# Reshaping a nanobody against an ArsR-type domain from Entotheonella

The target is an ArsR-type helix-turn-helix protein from Entotheonella, possibly just one domain of it.

Target sequence: MKPIVDLIETETLPRYSDAFKALGHPARLQIFFFLVTKGAEGGNVSEIKAHVGIPDSTLSHHLETLRHAQLLHSDKQQQWIYYRVNVEMTNDLVRLLTACC

The site spans two helical stretches, one carrying F33, V36 and T37, the other running from V87 to T98. Beside them lie a loop, G39 to E41, and V85 on a strand.

The binder is a 120-residue nanobody, numbered sequentially rather than by an antibody scheme.

Starting sequence: QVQLQESGGGLVQAGGSLRLSCAASGSISRIVNIGWYRQAPGKEREFVAGIFLGHLPLYADSVKGRFTISRDNDTVYLQMNSLKPEDTAVYYCAADVPPEGSRYDLKRYWGQGTQVTVSS

In silico complex, binder last:
């Protein structure tokens, strides 16, 4: 486990802060953990909407917020966009939160 | 590559128990996610339980409190208790592994599946 001082370097702290801010919303937490269970396959907007049950207009905003905070990656396949969890960023956040233990 | 071999499926009466095993071989140290999905006839494959991001157990709401996932090195187990006829499905093991040299991508590998049948 990395020492806590290495995880809280000046250049990385804003990136982690943005990620926590993005996760600090019930809908975005639901989206994020749904996509965790999708793993490598990821999920398109239709699948996410069916699971989370929020309006399309707000779903697009939530997905972009998560992507901008580097919690999700996205791919285009034809006319569909698929979202997947950024495993590296997610593991960094877990290491940060557990560094004291 | 990762190769996955499921075992432990079978026929059981409602209220009974089964323990599924998923033996992984190949590049197992690089597995990021590994878990169980199921597909009943005429339905889409659905998530059941898995160990994600190297250490995080997650469960579908429909199985919480009845199923327990665990991992022992190269083998993942699904203990299924208080089985219901609705649990009848083919159960598949899946694992996600980053390709060589990839920083952001994962590739998913599937087992062949094992049938679980719960009679009333």
């Amino acid at each position: 486990m990395k020492p806590i001082v290495d995880l809280i370097e000046t250049e990385t702290l804003p990136r982690y802060s943005d990620a926590f801010k993005a996760l600090g919303h019930p809908a975005r937490l639901q989206i994020f953990f749904f996509l965790v269970t999708k793993g490598a396959e990821g999920g398109n907007v239709s699948e996410i909407k069916a699971h989370v049950g929020i309006p399309d207009s707000t779903l697009s905003h939530h997905l972009e917020t998560l992507r901008h905070a580097q919690l999700l990656h996205s791919d285009k396949q034809q006319q569909w966009i698929y979202y997947r969890v950024n495993v590296e960023m997610t593991n960094d956040l877990v290491r940060l939160l557990t560094a004291c233990c | 590559q990762v190769q996955l071999q499921e075992s432990g499926g079978g026929l059981v009466q409602a209220g009974g128990s089964l323990r599924l095993s998923c033996a992984a071989s190949g590049s197992i140290s690089r597995i990021v996610n590994i878990g169980w999905y199921r597909q009943a006839p005429g339905k889409e494959r659905e998530f059941v339980a898995g160990i994600f991001l190297g250490h995080l157990p997650l469960y579908a709401d429909s199985v919480k409190g009845r199923f327990t996932i665990s991992r022992d090195n190269d083998t993942v187990y699904l203990q299924m208790n208080s089985l219901k006829p609705e649990d009848t499905a083919v159960y598949y093991c899946a694992a996600d592994v980053p390709p060589e040299g990839s920083r952001y991508d994962l590739k998913r590998y599937w087992g062949q599946g094992t049938q679980v049948t719960v009679s009333s």

At the outset, its CDR2 lies across both target helices, CDR3 covers the loop, and framework residues Y37 and F47 meet target T37. Every substitution is in the binder. All structures and outcomes here come from comparing computed predictions, not from measurement.

## Trial 1: D105Q/K107R

Against the running best, still the starting design, D105Q/K107R likely ties on binding. In CDR3, neutral glutamine gives up D105's salt bridge to target R84, while R107, like the lysine, only grazes target A40. Elsewhere the binder loses contacts with target V87 and H73, but its R45 pairs with target E41 and its L56 reaches target F33. These changes may cancel. Neither substitution is kept.

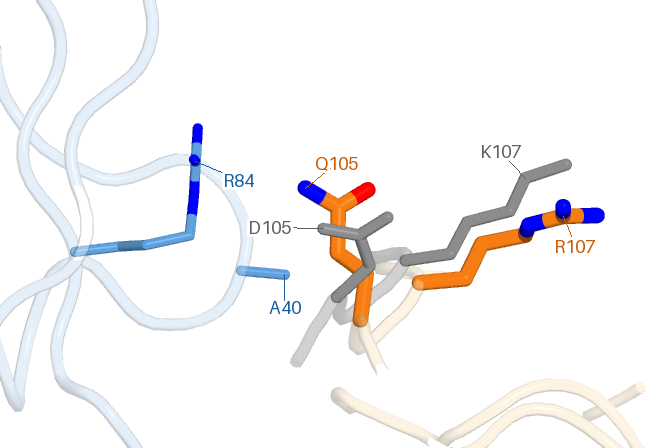
D105Q and K107R near target A40 and R84, with old side chains gray, new ones orange and target residues blue. In every panel, a dashed line is a polar contact in that particular model; the text counts only contacts that most of the models share.

## Trial 2: L53F/P98I

The L53F/P98I variant is predicted to bind the target better. In CDR2, L53 rests against target V87 and T90; phenylalanine keeps both and adds V36, plausibly because its larger ring can span the two helices. Position 98, in CDR3, has no lasting contact before or after, though removing a proline may let the loop resettle. Binder L106 gains target V87 and W110 hydrogen-bonds to target E41, while binder V32 and Y104 lose contacts. Either substitution could be responsible, and both carry forward.

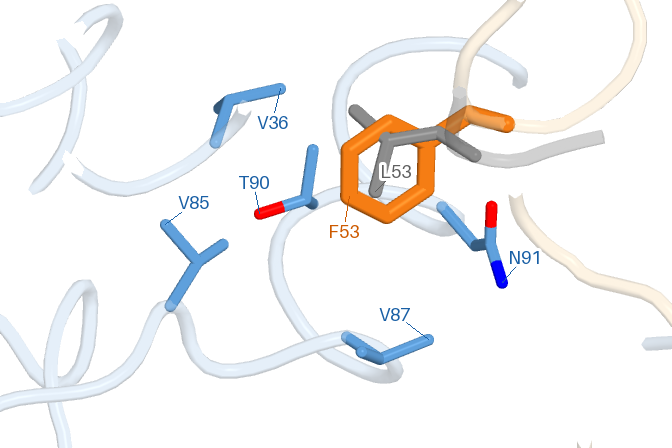
L53F with target V36, V85, V87, T90 and N91.

## Trial 3: F52W/L56F

Introduced into the running best, F52W/L56F produces a large loss in predicted binding. In the parent, these CDR2 residues share one target helix, F52 against V36 and T37, and L56 against F33. The variant cannot be placed reliably, so its contacts are unknown. Enlarging both side chains may disturb a close fit, but I cannot separate their effects. Both are discarded.

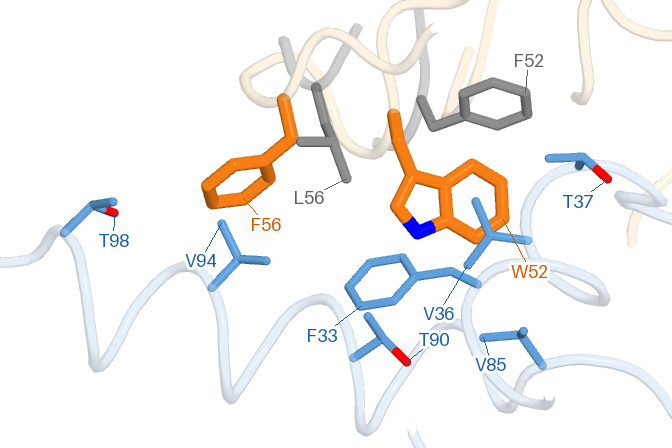
F52W and L56F with target F33, V36, T37, V85, T90, V94 and T98.

## Trial 4: L58I/D96L

Against the running best, L58I/D96L likely loses heavily on binding. L58, in CDR2, covers target F33 and V36, and isoleucine moves its branch closer to the backbone. D96, in CDR3, lies against target G39 and A40 and hydrogen-bonds to the A40 backbone, which a leucine side chain cannot do. No dependable complex emerges, so losing that polar anchor is only a plausible cause. The pair is dropped.

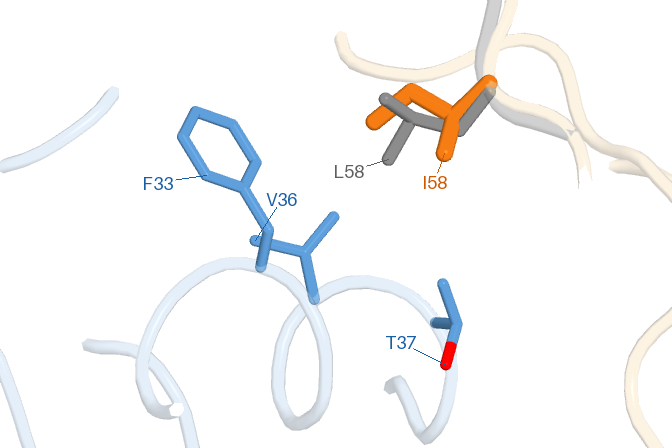
L58I laid onto the earlier design's pose, with target F33, V36 and T37.

## Trial 5: H55R/P57I

With H55R/P57I, the nanobody is expected to bind better. H55, in CDR2, only brushes target V94. Arginine lies properly against that valine and hydrogen-bonds to target T98, a natural arrangement for a long aliphatic stem with a polar tip. Neither proline nor isoleucine at 57 holds a target contact, although the exchange could alter the loop's shape and contribute indirectly. Both substitutions join the running best.

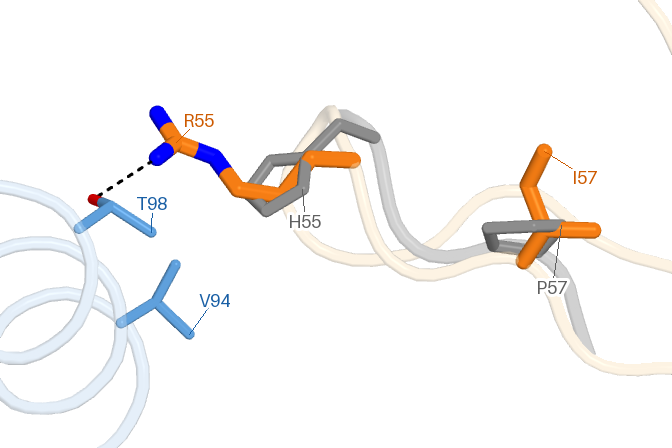
H55R and P57I with target V94 and T98.

## Trial 6: F52Y/F53W

Introduced into the running best, F52Y/F53W causes a steep fall in computed binding. Binder F52 sits against target V36 and T37, while F53 now touches target V36, V87, T90 and N91. Both replacements stay aromatic but add size and a polar group, and the variant finds no convincing placement. I infer that aromatic character alone is not enough for this pair. The phenylalanines stay.

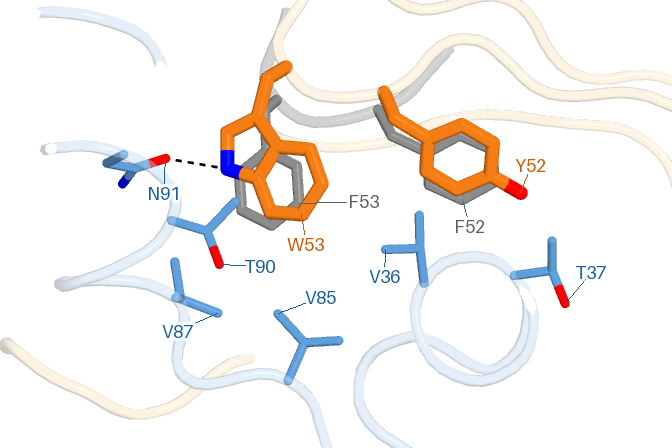
F52Y and F53W with target V36, T37, V85, V87, T90 and N91.

## Trial 7: L58I/D96W

Against the running best, L58I/D96W likely loses by a wide margin. Binder L58 now only skims target F33, V36 and T37, while D96 still meets target G39 and bonds to the A40 backbone. Tryptophan puts a bulky ring in place of that small carboxylate, and the binding geometry becomes uncertain. The aspartate may matter, but L58I accompanies both of its replacements and could equally be the cause. Neither change is retained.

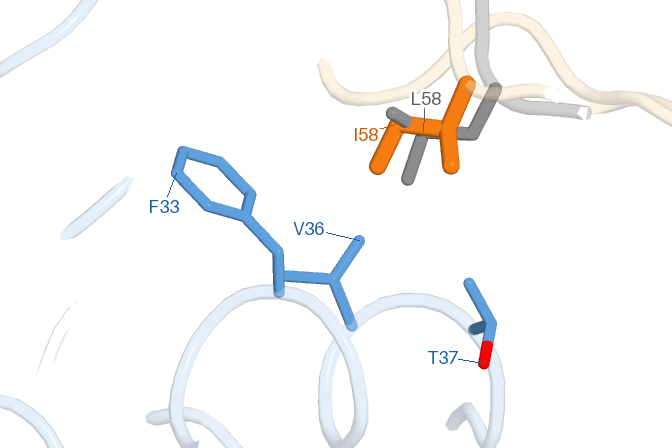
L58I with target F33, V36 and T37.

## Trial 8: R55Y/K107R

The R55Y/K107R variant is predicted to bind about as well as the running best. Tyrosine at 55 keeps the contact with target V94 but loses the hydrogen bond to T98. Position 107 again just grazes target A40 with either basic residue. This suggests that covering the valine, with a ring or an aliphatic stem, matters more than that particular bond. The running best stands.

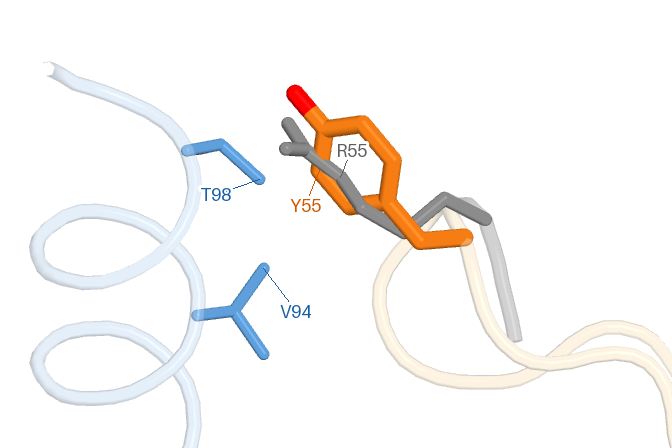
R55Y with target V94 and T98.

## Trial 9: L56F/R108L

Introduced into the running best, L56F/R108L brings a large predicted loss in binding. Binder L56 touches target F33, and R108, in CDR3, lies alongside target E41. Leucine removes a positive charge beside that glutamate, which could be costly. However, the complex is too uncertain to inspect, and L56F also featured in the large loss of trial 3. Both are set aside.

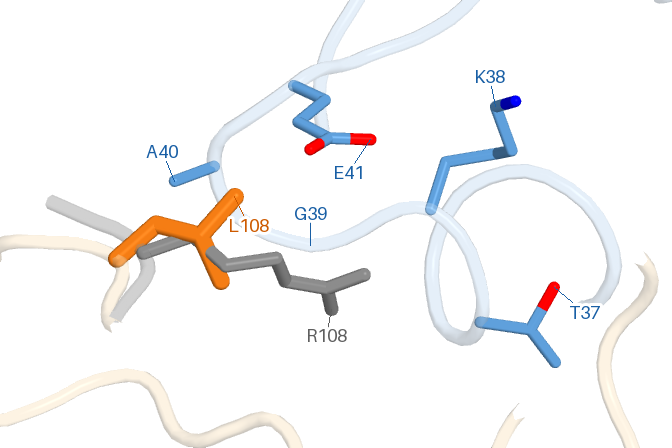
R108L laid onto the earlier design's pose, with target T37, K38, G39, A40 and E41.

## Trial 10: L56M/L58G

Against the running best, L56M/L58G likely loses on binding. Methionine preserves the contact between binder position 56 and target F33. Glycine at 58 gives up leucine's light contacts with target F33, V36 and T37, and also makes the backbone more flexible. That is the more visible cost, though methionine may contribute. Both leucines remain.

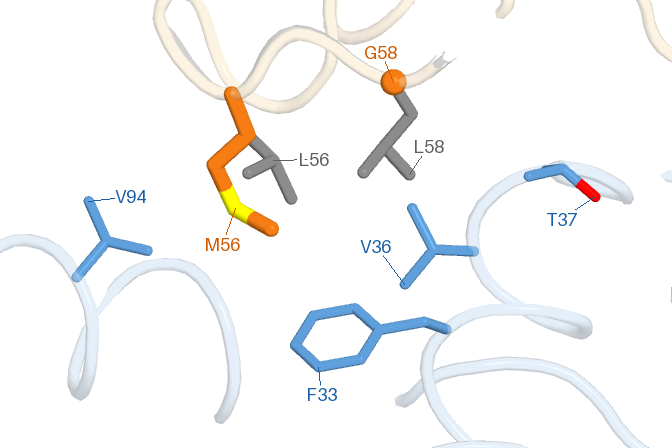
L56M and L58G with target F33, V36, T37 and V94.

## Trial 11: F52L/L106Y

With F52L/L106Y, predicted binding is much worse. Leucine at 52 keeps target V36 but no longer reaches T37. In CDR3, Y106 retains leucine's contacts with target A40 and V87, adds G39, and hydrogen-bonds to the backbone of G39 and V85. Binder V32 regains target V87, and R103 replaces Y104 at target E88.

The new contacts look attractive and do not explain so large a loss. The missing ring at 52 may outweigh them, or the tyrosine may carry a hidden cost. Neither is adopted.

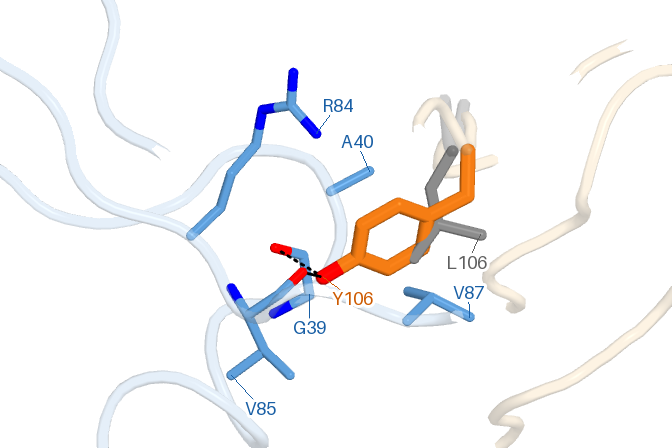
L106Y with target G39, A40, R84, V85 and V87.

## Trial 12: F53S/L56W

Introduced into the running best, F53S/L56W sharply reduces expected binding. Serine removes the ring that meets target V36, V87, T90 and N91, while tryptophan enlarges the side chain facing target F33. The variant has no trustworthy bound arrangement. A small polar residue probably leaves the mostly nonpolar patch opposite 53 uncovered, though the tryptophan may also play a part. Both are rejected.

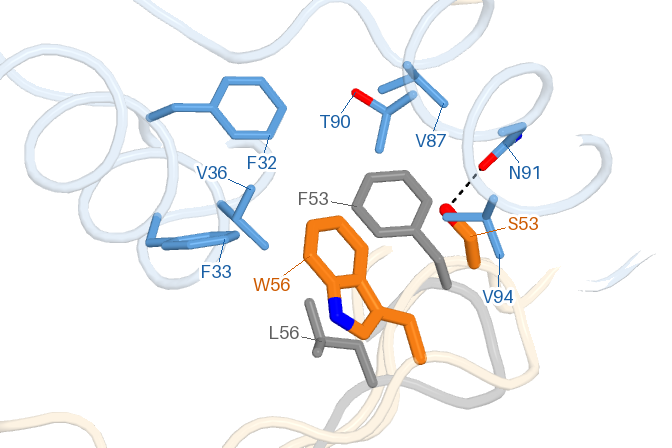
F53S and L56W with target F32, F33, V36, V87, T90, N91 and V94.

## Trial 13: L56W/R108S

Against the running best, L56W/R108S likely loses on binding. Tryptophan can be accommodated here, extending from target F33 to F32, T90 and V94. Serine at 108, however, leaves target E41 and only brushes A40. Binder D96 loses its hold on target G39 and A40, and W110 loses its bond to E41, although I98 and L106 pick up target V87 and G39, respectively. I suspect the weakened grip on the target loop outweighs the added packing. Neither change carries forward.

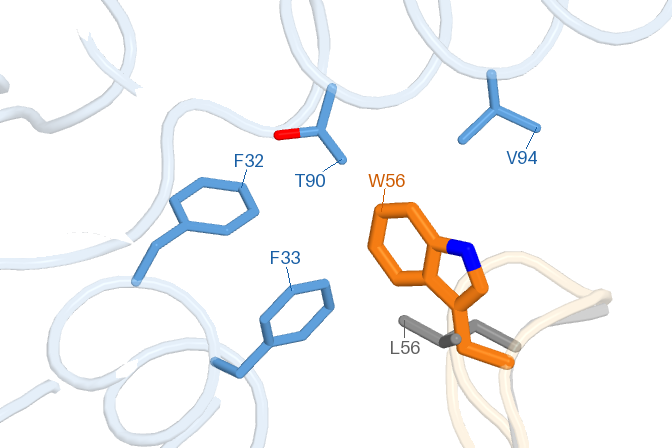
L56W with target F32, F33, T90 and V94.

## Trial 14: S29D/P99I

The S29D/P99I variant is predicted to bind better. Neither position 29, in CDR1, nor 99, in CDR3, holds a target contact before or after. The one addition is binder Y104 against target V87. Replacing the proline may help CDR3 settle, or the new charge may act indirectly, but the contacts do not establish a cause. This becomes the running best.

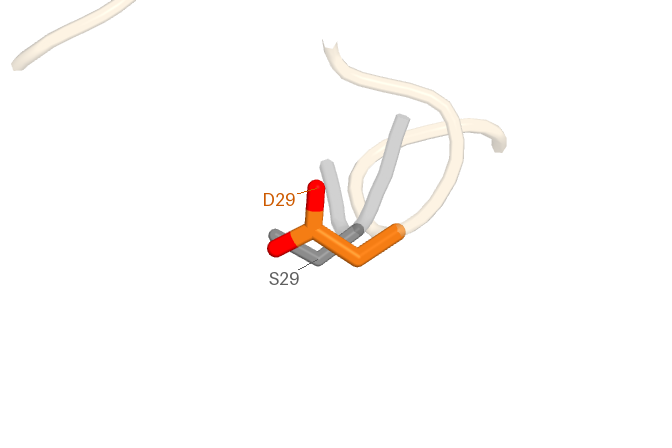
S29D, with no target residue close enough to be drawn.

## Trial 15: F53N/L58R

Introduced into the running best, F53N/L58R produces a large computed loss in binding. In the parent, F53 covers target V87, T90 and N91, and L58 covers target F33 and V36. An amide and a charged group seem poor partners for these largely nonpolar surfaces, although the variant yields no reliable complex in which to check. Both are discarded.

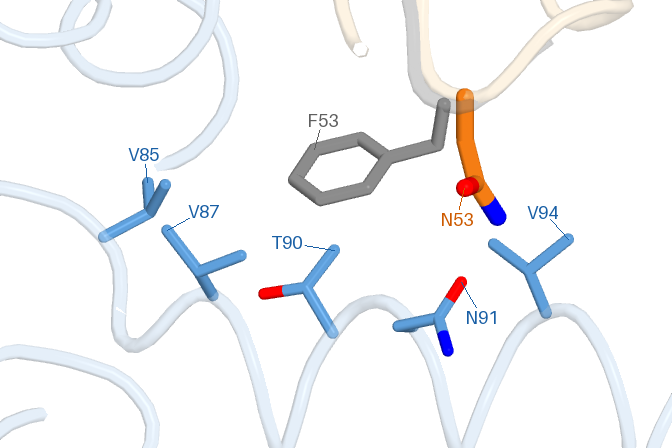
F53N laid onto the earlier design's pose, with target V85, V87, T90, N91 and V94.

## Trial 16: F52K/R108K

Against the running best, F52K/R108K likely loses heavily on binding. Lysine at 52 replaces the ring against target V36 and T37 with a flexible, charged chain. At 108 it keeps the charge, but may not reproduce arginine's contact with target E41 and its hydrogen bond to the T37 backbone. The variant's placement is unresolved, and either change could be responsible. Neither is kept.

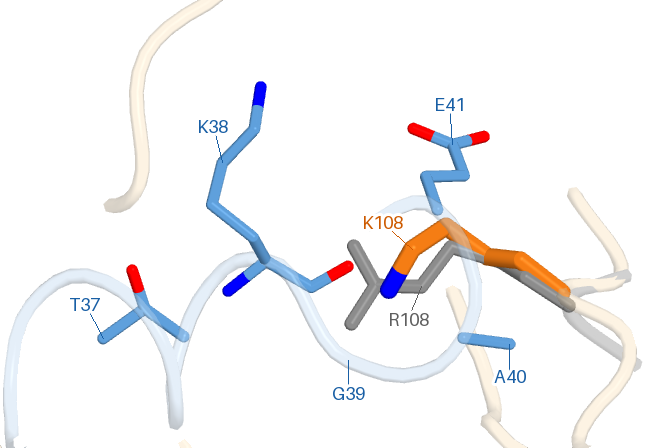
R108K laid onto the earlier design's pose, with target T37, K38, G39, A40 and E41.

## What this target wants from a binder

The best design overall comes from trial 14 and carries S29D/L53F/H55R/P57I/P98I/P99I. It is predicted to bind far better than the start, with a confidently modelled interface.

Final sequence: QVQLQESGGGLVQAGGSLRLSCAASGSIDRIVNIGWYRQAPGKEREFVAGIFFGRLILYADSVKGRFTISRDNDTVYLQMNSLKPEDTAVYYCAADVIIEGSRYDLKRYWGQGTQVTVSS

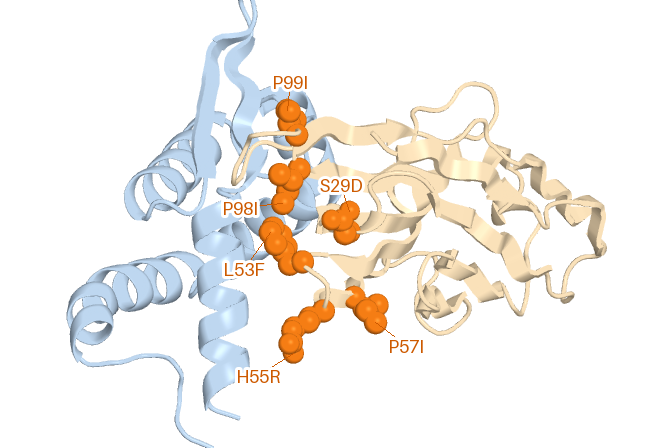
The final complex, with the target pale blue, the binder pale orange and side chains that differ from the start as orange spheres.

The predictions favor a largely hydrophobic CDR2 across the two helices: F52 on target V36 and T37, F53 on V87, T90 and N91, and leucines at 56 and 58 over F33 and V36. Position 55 appears to need a side chain that covers target V94, with arginine and tyrosine both serving.

Around the target loop, they favor polar anchors: binder D96 to the A40 backbone, R108 to the T37 backbone and alongside E41, and W110 to E41. Binder Y37 and F47 also hold target T37, while Y104 and L106 cover target V87. Each improvement includes a proline-to-isoleucine change without a lasting target contact, so loop conformation may matter too.

Every trial edited two positions, so individual preferences remain inferences. With that caveat, the predictions argue against replacing F52, L56, L58, D96 or R108, against small polar residues at 53, and against assuming that bigger side chains or more contacts mean tighter binding.